The target is an ACT domain-containing protein from Actinomycetes, possibly one domain of a longer chain. Its site combines helical and loop surface, mixing basic side chains with acidic ones and small hydrophobic patches. The binder is an antibody Fv, numbered sequentially along each chain. All structures and binding effects here are computed, and none is measured.

Target: MSLGVAEPDLDVPDCDGPDGDVPERAGRTVTVFTARVVETRGLLARIAVQLNPYDVRELALSLEDNQLQVTVEGNGFDANRVAARLDKIVGVLDVTYS

Starting design: VH: EVQLEQSGAELMKPGASVKISCKATGYTYTPNDVEWIKQRPGHSLEWIGEIYTDNEEPYYNEKVKGKVTFTADASSNTAYMQLSSLTSEDSAVYYCARDHSQEEYWGQGTTLTVSS VL: DIELTQSPATLSVTPGDSVSLSCRASQSIFSVLHWYQQKSHESPRLLIKYASIPLSGIPSRFSGSGSGTDFTLSINSVETEDFGVYFCQQDIGYPFTFGGGTKLDIK

Here is the predicted structure of the unmutated complex.
Amino acid sequence: MSLGVAEPDLDVPDCDGPDGDVPERAGRTVTVFTARVVETRGLLARIAVQLNPYDVRELALSLEDNQLQVTVEGNGFDANRVAARLDKIVGVLDVTYS
Amino acid sequence: EVQLEQSGAELMKPGASVKISCKATGYTYTPNDVEWIKQRPGHSLEWIGEIYTDNEEPYYNEKVKGKVTFTADASSNTAYMQLSSLTSEDSAVYYCARDHSQEEYWGQGTTLTVSS
Amino acid sequence: DIELTQSPATLSVTPGDSVSLSCRASQSIFSVLHWYQQKSHESPRLLIKYASIPLSGIPSRFSGSGSGTDFTLSINSVETEDFGVYFCQQDIGYPFTFGGGTKLDIK
């Protein structure tokens, strides 16, 4: 269970992915995003705000290891768009996903 | 030195199609997301959309759906934007940009003029 | 779409003056607002990310503040190289949008 938000409407309780064209509601996808981070003031808050539209299953931020890991679960969401949002955050680098 | 090099200015007739390129050079790390921005004379900047170059997954502003197609060639670090069915409303400077953490790079712009 | 309204449209100043440029969002965008400078015949240049974080190499006379819906770009002691158009931009909601711009002119 997750606090999913859809698309740009942050108040929508529906579990669907943001902007992709998804013709059917097939099984849910789980994608793990990994990034290197540089500690800066407000980093956690910036990450949280940019992830708000998505159904985040797990978020692990280690400033000692300079690492961010985010697990996003959803029905047909666009992983590239999530990666692009993360990559634009001040203090987040080298975003990859699997 | 990091650079985004765009293809040159285009003078086109209504109804034609044009393809604008944006090549990234000088990176030791290449951001995968390329954004495209339109600026008509006397107007603000208008976000057209973005493409993730590794797997060519585009996302378009609804306003340009059907007008614009993004493609990319990850091996050459080049993104492309094609505009079809050109009208005078498409006359603008078009920019590509790559935004990464605390770094942002813009191409020099490609001027498109559509006239009879 | 999230609308960004900039004011004033034009601001005429003498080098050495301090100025503030306003950007207001049609709904809360938290601090996800970025400021650009564009000089005549040039590409936009990003100055400030996330309302208040300057990019590397940006002169210290530029600063940003605000959250929610009201944001300000301040230029302390304007220099001749600062004249141009300033845009705010948000990238929390699709489509990404820009404000209409504030032109900073020499008086």

At the start, heavy Asp33, Glu35 and Glu50 form salt bridges with target Lys88, while the light chain covers target Arg46, Val49 and Val90.

## Mutant 1: heavy Y52I, light F96M

Heavy Tyr52, in CDR-H2, packs against target Asn80, Ala83 and Tyr97, and light Phe96 grazes target Lys88. Replacing both is predicted to be beneficial, and this becomes the working design. Ile52 rests on target Asn80 and Arg81, while Met96 remains peripheral. Heavy Glu50 gains a salt bridge to Arg81, and heavy Asn55 shifts its hydrogen bond from Asn80 to target Asp78. The smaller side chain may let CDR-H2 settle differently, though neither replacement is tested alone.

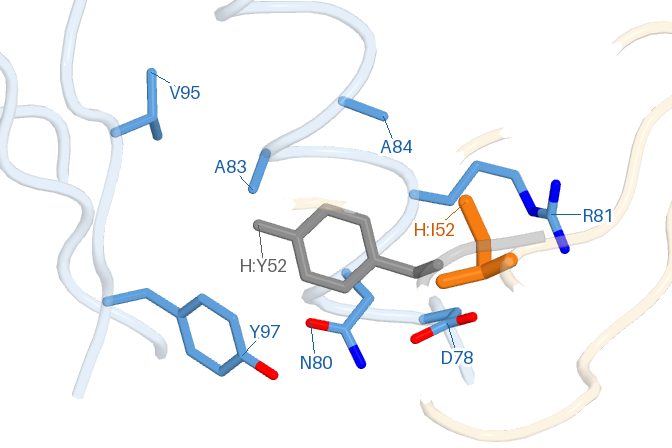
Heavy Y52I near target Asn80, Arg81, Ala83 and Tyr97, with the old side chain gray, the new one orange and target residues blue. The close-ups each come from a single predicted structure, whose polar contacts are dashed; only those that persist from model to model count as bonds in the text.

## Mutant 2: heavy P58H, heavy S101P

Heavy Pro58 brushes target Arg81. Heavy Ser101, in CDR-H3, hydrogen-bonds to the backbone of target Asp87 and Val92. The pair is predicted to be strongly deleterious, leaving no reliable pose. Proline has neither an amide hydrogen nor a hydroxyl, so it could disrupt those bonds, but His58 may also contribute.

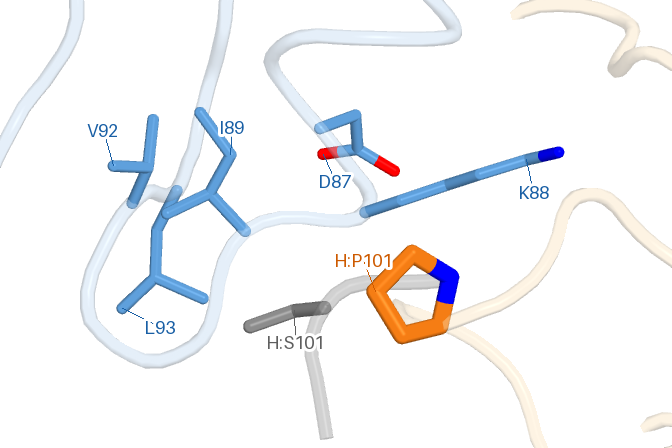
Heavy S101P overlaid on the earlier pose, near target Asp87 and Val92.

## Mutant 3: light Y50M, light D91E

Light Tyr50, in CDR-L2, lies against target Arg46, Ile89 and Val90 and hydrogen-bonds to Gln50. Light Asp91 barely reaches target Gln50 and Arg85. A strongly deleterious effect is predicted, and the complex cannot be modelled with confidence. Methionine lacks both the ring and the hydroxyl, which makes it the likelier cause.

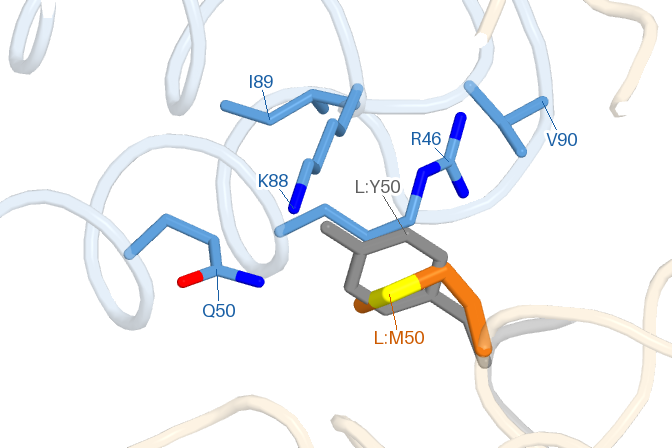
Light Y50M overlaid on the earlier pose, near target Arg46, Gln50 and Val90.

## Mutant 4: heavy I52Y, heavy Y59T

Heavy Ile52 contacts target Asn80 and Arg81, and heavy Tyr59 skims Arg81. This mutant is predicted to be highly deleterious. The restored Tyr52 packs on target Asn80, Ala83 and Ala84 and bonds to the Ala84 backbone, while Thr59 grazes target Asp78. Heavy Asn55 and Glu57 lose their hold on Asp78, and Glu57 its bond to Arg81, suggesting that one or both replacements displace the loop.

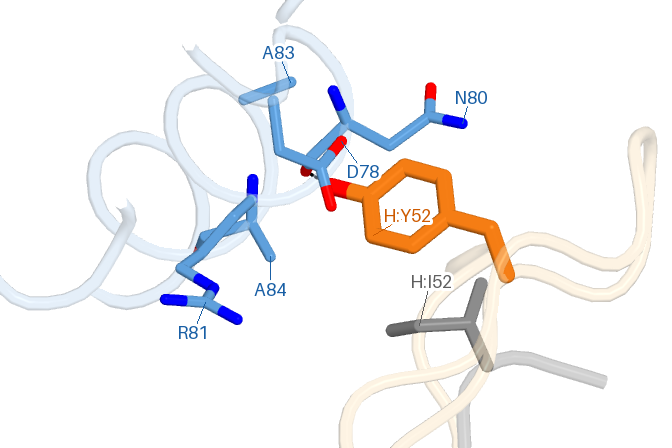
Heavy I52Y near target Asn80, Arg81, Ala83 and Ala84.

## Mutant 5: heavy P31Y, light Y94I

Heavy Pro31, in CDR-H1, sits against target Asp87, and light Tyr94, in CDR-L3, against target Arg81. Together the replacements are predicted to be deleterious. Tyr31 reaches target Ala83, Ala84 and Val95, but Ile94 finds no steady partner and heavy Glu57 loses its bond to Arg81. Poorer coverage of that arginine may outweigh the new packing.

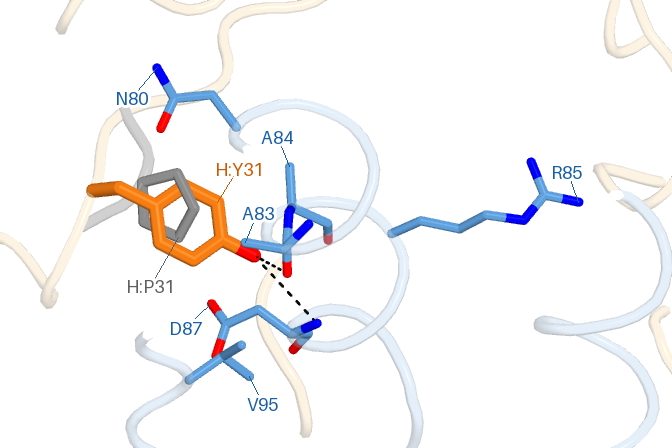
Heavy P31Y near target Ala83, Ala84, Asp87 and Val95.

## Mutant 6: heavy D54G, light D91L

Both aspartates make only glancing contact, heavy Asp54 with target Asn80 and light Asp91 with target Gln50 and Arg85. Their replacement is predicted to be severely deleterious, with no dependable pose. Such slight contacts do not explain this; loop shape or the loss of negative charge near a basic surface might.

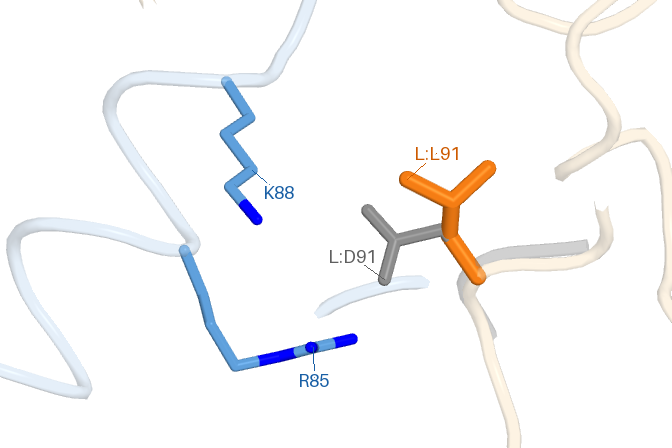
Light D91L overlaid on the earlier pose, near target Arg85 and Lys88.

## Mutant 7: light Y50P, light I92V

Light Tyr50 spans target Arg46, Gln50, Ile89 and Val90. Light Ile92 packs on target Val49 and bonds through its backbone to Arg85. The prediction is again strongly deleterious. Pro50 keeps only Arg46 and Val90, Val92 keeps Val49 without the hydrogen bond, and light Ile53 leaves Val90. Both smaller side chains may loosen the light chain's fit.

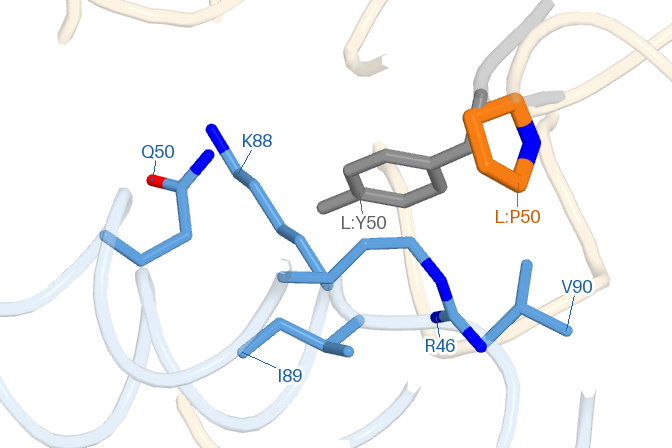
Light Y50P near target Arg46, Gln50, Ile89 and Val90.

## Mutant 8: heavy Q102E

Heavy Gln102, in CDR-H3, packs against target Val90. This single replacement is predicted to be strongly deleterious. The binder adopts a different pose, in which Glu102 has no steady target contact. The two side chains are similar in size, so the likely problem is a negative charge, or a lost hydrogen-bond donor, beside a hydrophobic loop with exposed carbonyls.

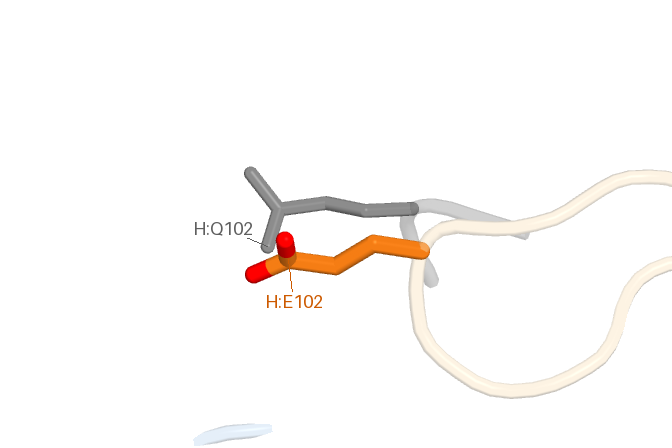
Heavy Q102E, with the old binder overlaid on the new pose and no target residue close enough to draw.

## Mutant 9: heavy N55D, heavy E57A

Heavy Asn55 hydrogen-bonds to target Asp78. Heavy Glu57 packs against that same aspartate and bonds through its backbone to target Arg81. The combination is predicted to be beneficial and is carried forward into the working design. Asp55 hydrogen-bonds to target Asn80, and Ala57 retains the backbone bond. Removing the glutamate may ease repulsion from Asp78, but Asp55 brings its own negative charge close, so charge relief is at best a partial explanation.

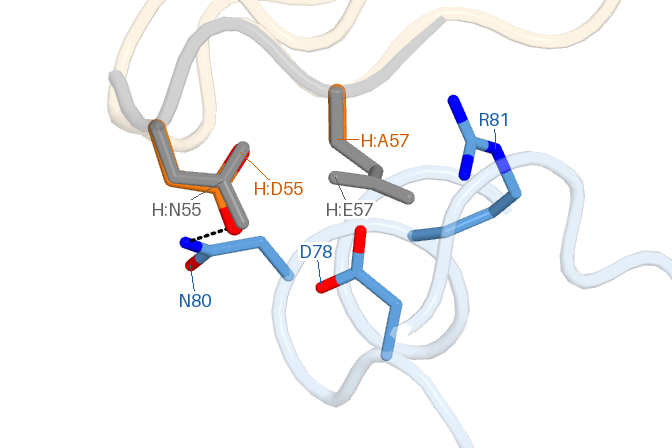
Heavy N55D and E57A near target Asp78, Asn80 and Arg81, with the old binder overlaid on the new pose.

## Mutant 10: light K49R, light Y50S

Light Lys49, a framework residue, bonds to the backbone of target Lys88 and touches Val90. Light Tyr50 covers the adjoining patch from target Arg46 to Val90. Changing both is predicted to be highly deleterious, and no credible pose emerges. Serine probably leaves that patch bare, consistent with the other Tyr50 mutants, although each carries a second replacement.

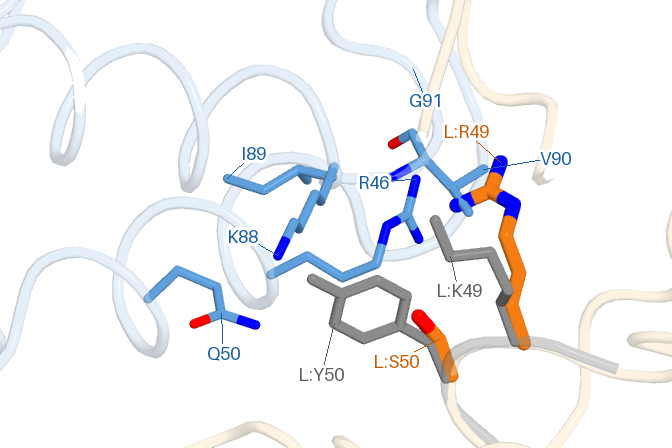
Light K49R and Y50S overlaid on the earlier pose, near target Arg46, Gln50, Lys88 and Val90.

## Mutant 11: heavy A57K, light M96F

Heavy Ala57 bonds through its backbone to target Arg81, and light Met96 lightly touches target Arg85 and Lys88. The effect is predicted to be neutral, so the working design stands. Lys57 keeps the backbone bond and packs on target Asp78, Phe96 stays marginal, and light Asp91 loses a backbone bond to target Gln50. Unless the replacements cancel, both positions seem tolerant, which points toward Ile52 as the source of the first mutant's gain.

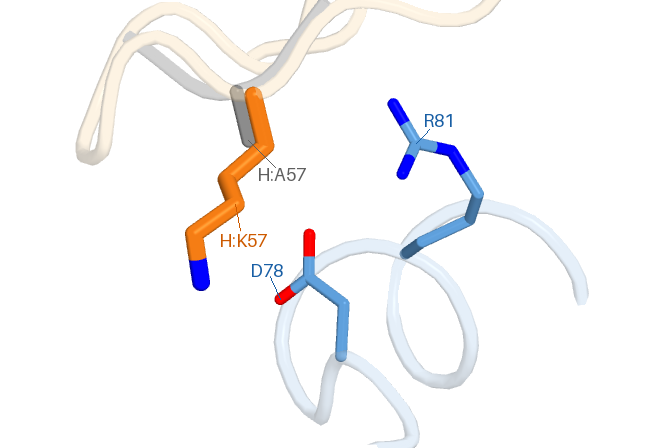
Heavy A57K near target Asp78 and Arg81.

## Mutant 12: heavy I51T, light I53L

Heavy Ile51 scarcely meets target Arg81, whereas light Ile53, in CDR-L2, packs on target Arg46 and Val90. These modest changes are predicted to be strongly deleterious, with no trustworthy pose. The contacts offer little explanation. Threonine might disturb the packing beneath CDR-H2, or leucine's shape might suit the patch poorly.

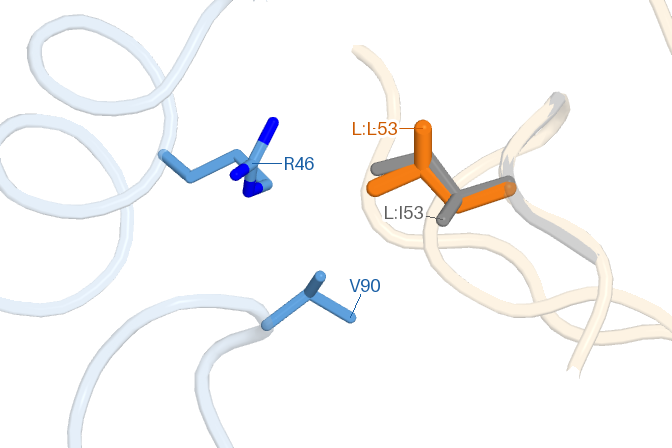
Light I53L overlaid on the earlier pose, near target Arg46 and Val90.

## Mutant 13: heavy Y59F

In the working design, heavy Tyr59 packs on target Gly20 and Arg81. Removing its hydroxyl is predicted to be deleterious. Phe59 retains Arg81 but loses Gly20, and light Asp91 loses its bond to target Gln50. That bond also disappears in the neutral mutant 11, so the hydroxyl's reach or polarity is the likelier factor.

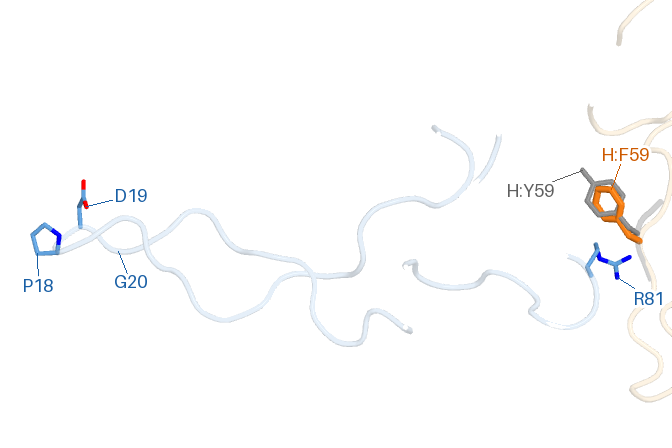
Heavy Y59F near target Gly20 and Arg81.

## Mutant 14: heavy I52F, light G93D

Heavy Ile52 rests on target Asn80 and Arg81, and light Gly93 just reaches target Arg85. A large deleterious effect is predicted. Phe52 adds target Ala84, but heavy Pro31 loses Ala83 and Ala84, and heavy Glu50 loses its salt bridge to target Lys88. Asp93 makes no lasting contact. As with tyrosine, a ring at position 52 may crowd its neighbors, though losing the glycine could also strain CDR-L3.

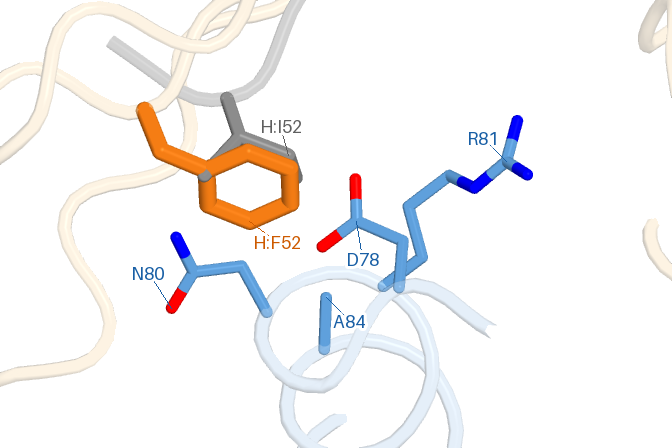
Heavy I52F near target Asn80, Arg81 and Ala84.

## Mutant 15: light I53F

Light Ile53 packs against target Arg46 and Val90. Phenylalanine here is predicted to be beneficial and joins the working design. Phe53 keeps both contacts and extends to target Thr40. Light Ser52 gains a hydrogen bond to target Arg41 and heavy Gln102 packs on target Leu93, while heavy His100 and Ser101 give up some contacts. The broader ring plausibly covers more of this patch and draws CDR-L2 toward the neighboring target loop.

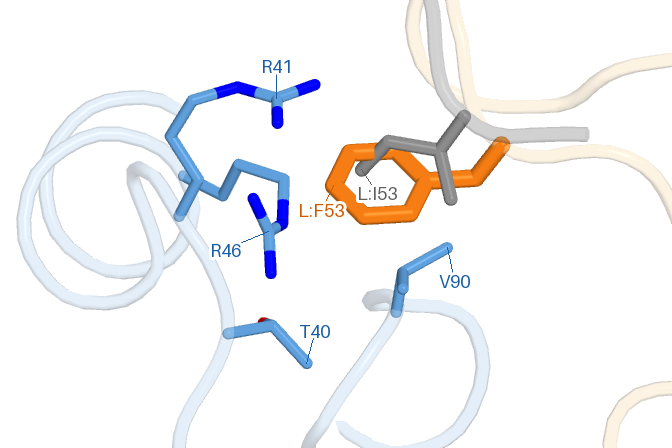
Light I53F near target Thr40, Arg41, Arg46 and Val90.

## The design and its target

Mutant 15 is the best design overall, carrying heavy Y52I, N55D and E57A with light I53F and F96M. It is predicted to be far better than the start, and its interface is modelled with confidence.

Final design: VH: EVQLEQSGAELMKPGASVKISCKATGYTYTPNDVEWIKQRPGHSLEWIGEIITDDEAPYYNEKVKGKVTFTADASSNTAYMQLSSLTSEDSAVYYCARDHSQEEYWGQGTTLTVSS VL: DIELTQSPATLSVTPGDSVSLSCRASQSIFSVLHWYQQKSHESPRLLIKYASFPLSGIPSRFSGSGSGTDFTLSINSVETEDFGVYFCQQDIGYPMTFGGGTKLDIK

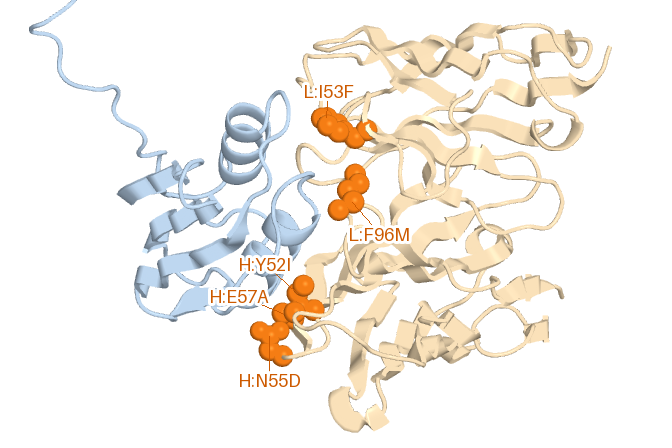
The final complex, with the target pale blue, the binder pale orange and side chains that differ from the start as orange spheres.

The predictions favor aromatic cover over target Arg46 and Val90, supplied by light Tyr50 and Phe53, with the tyrosine also bonding to target Gln50. Light Phe30 and Ile92 provide hydrophobic cover for target Val49. The basic residues pair with carboxylates: target Lys88 with heavy Asp33 and Glu35, and target Arg81 with heavy Glu50. The backbone from target Asp87 to Val92 suits hydrogen-bond donors such as heavy Gln102 and light Lys49. Around target Asn80 and Arg81, the favored arrangement is a compact isoleucine at heavy 52, aspartate at 55, alanine or lysine at 57 and tyrosine at 59.

Single replacements argue against glutamate at heavy 102 and phenylalanine at heavy 59. With less certainty, because the evidence comes from paired changes, the predictions also disfavor rings at heavy 52, proline at heavy 101, and replacing light Tyr50 or Asp91.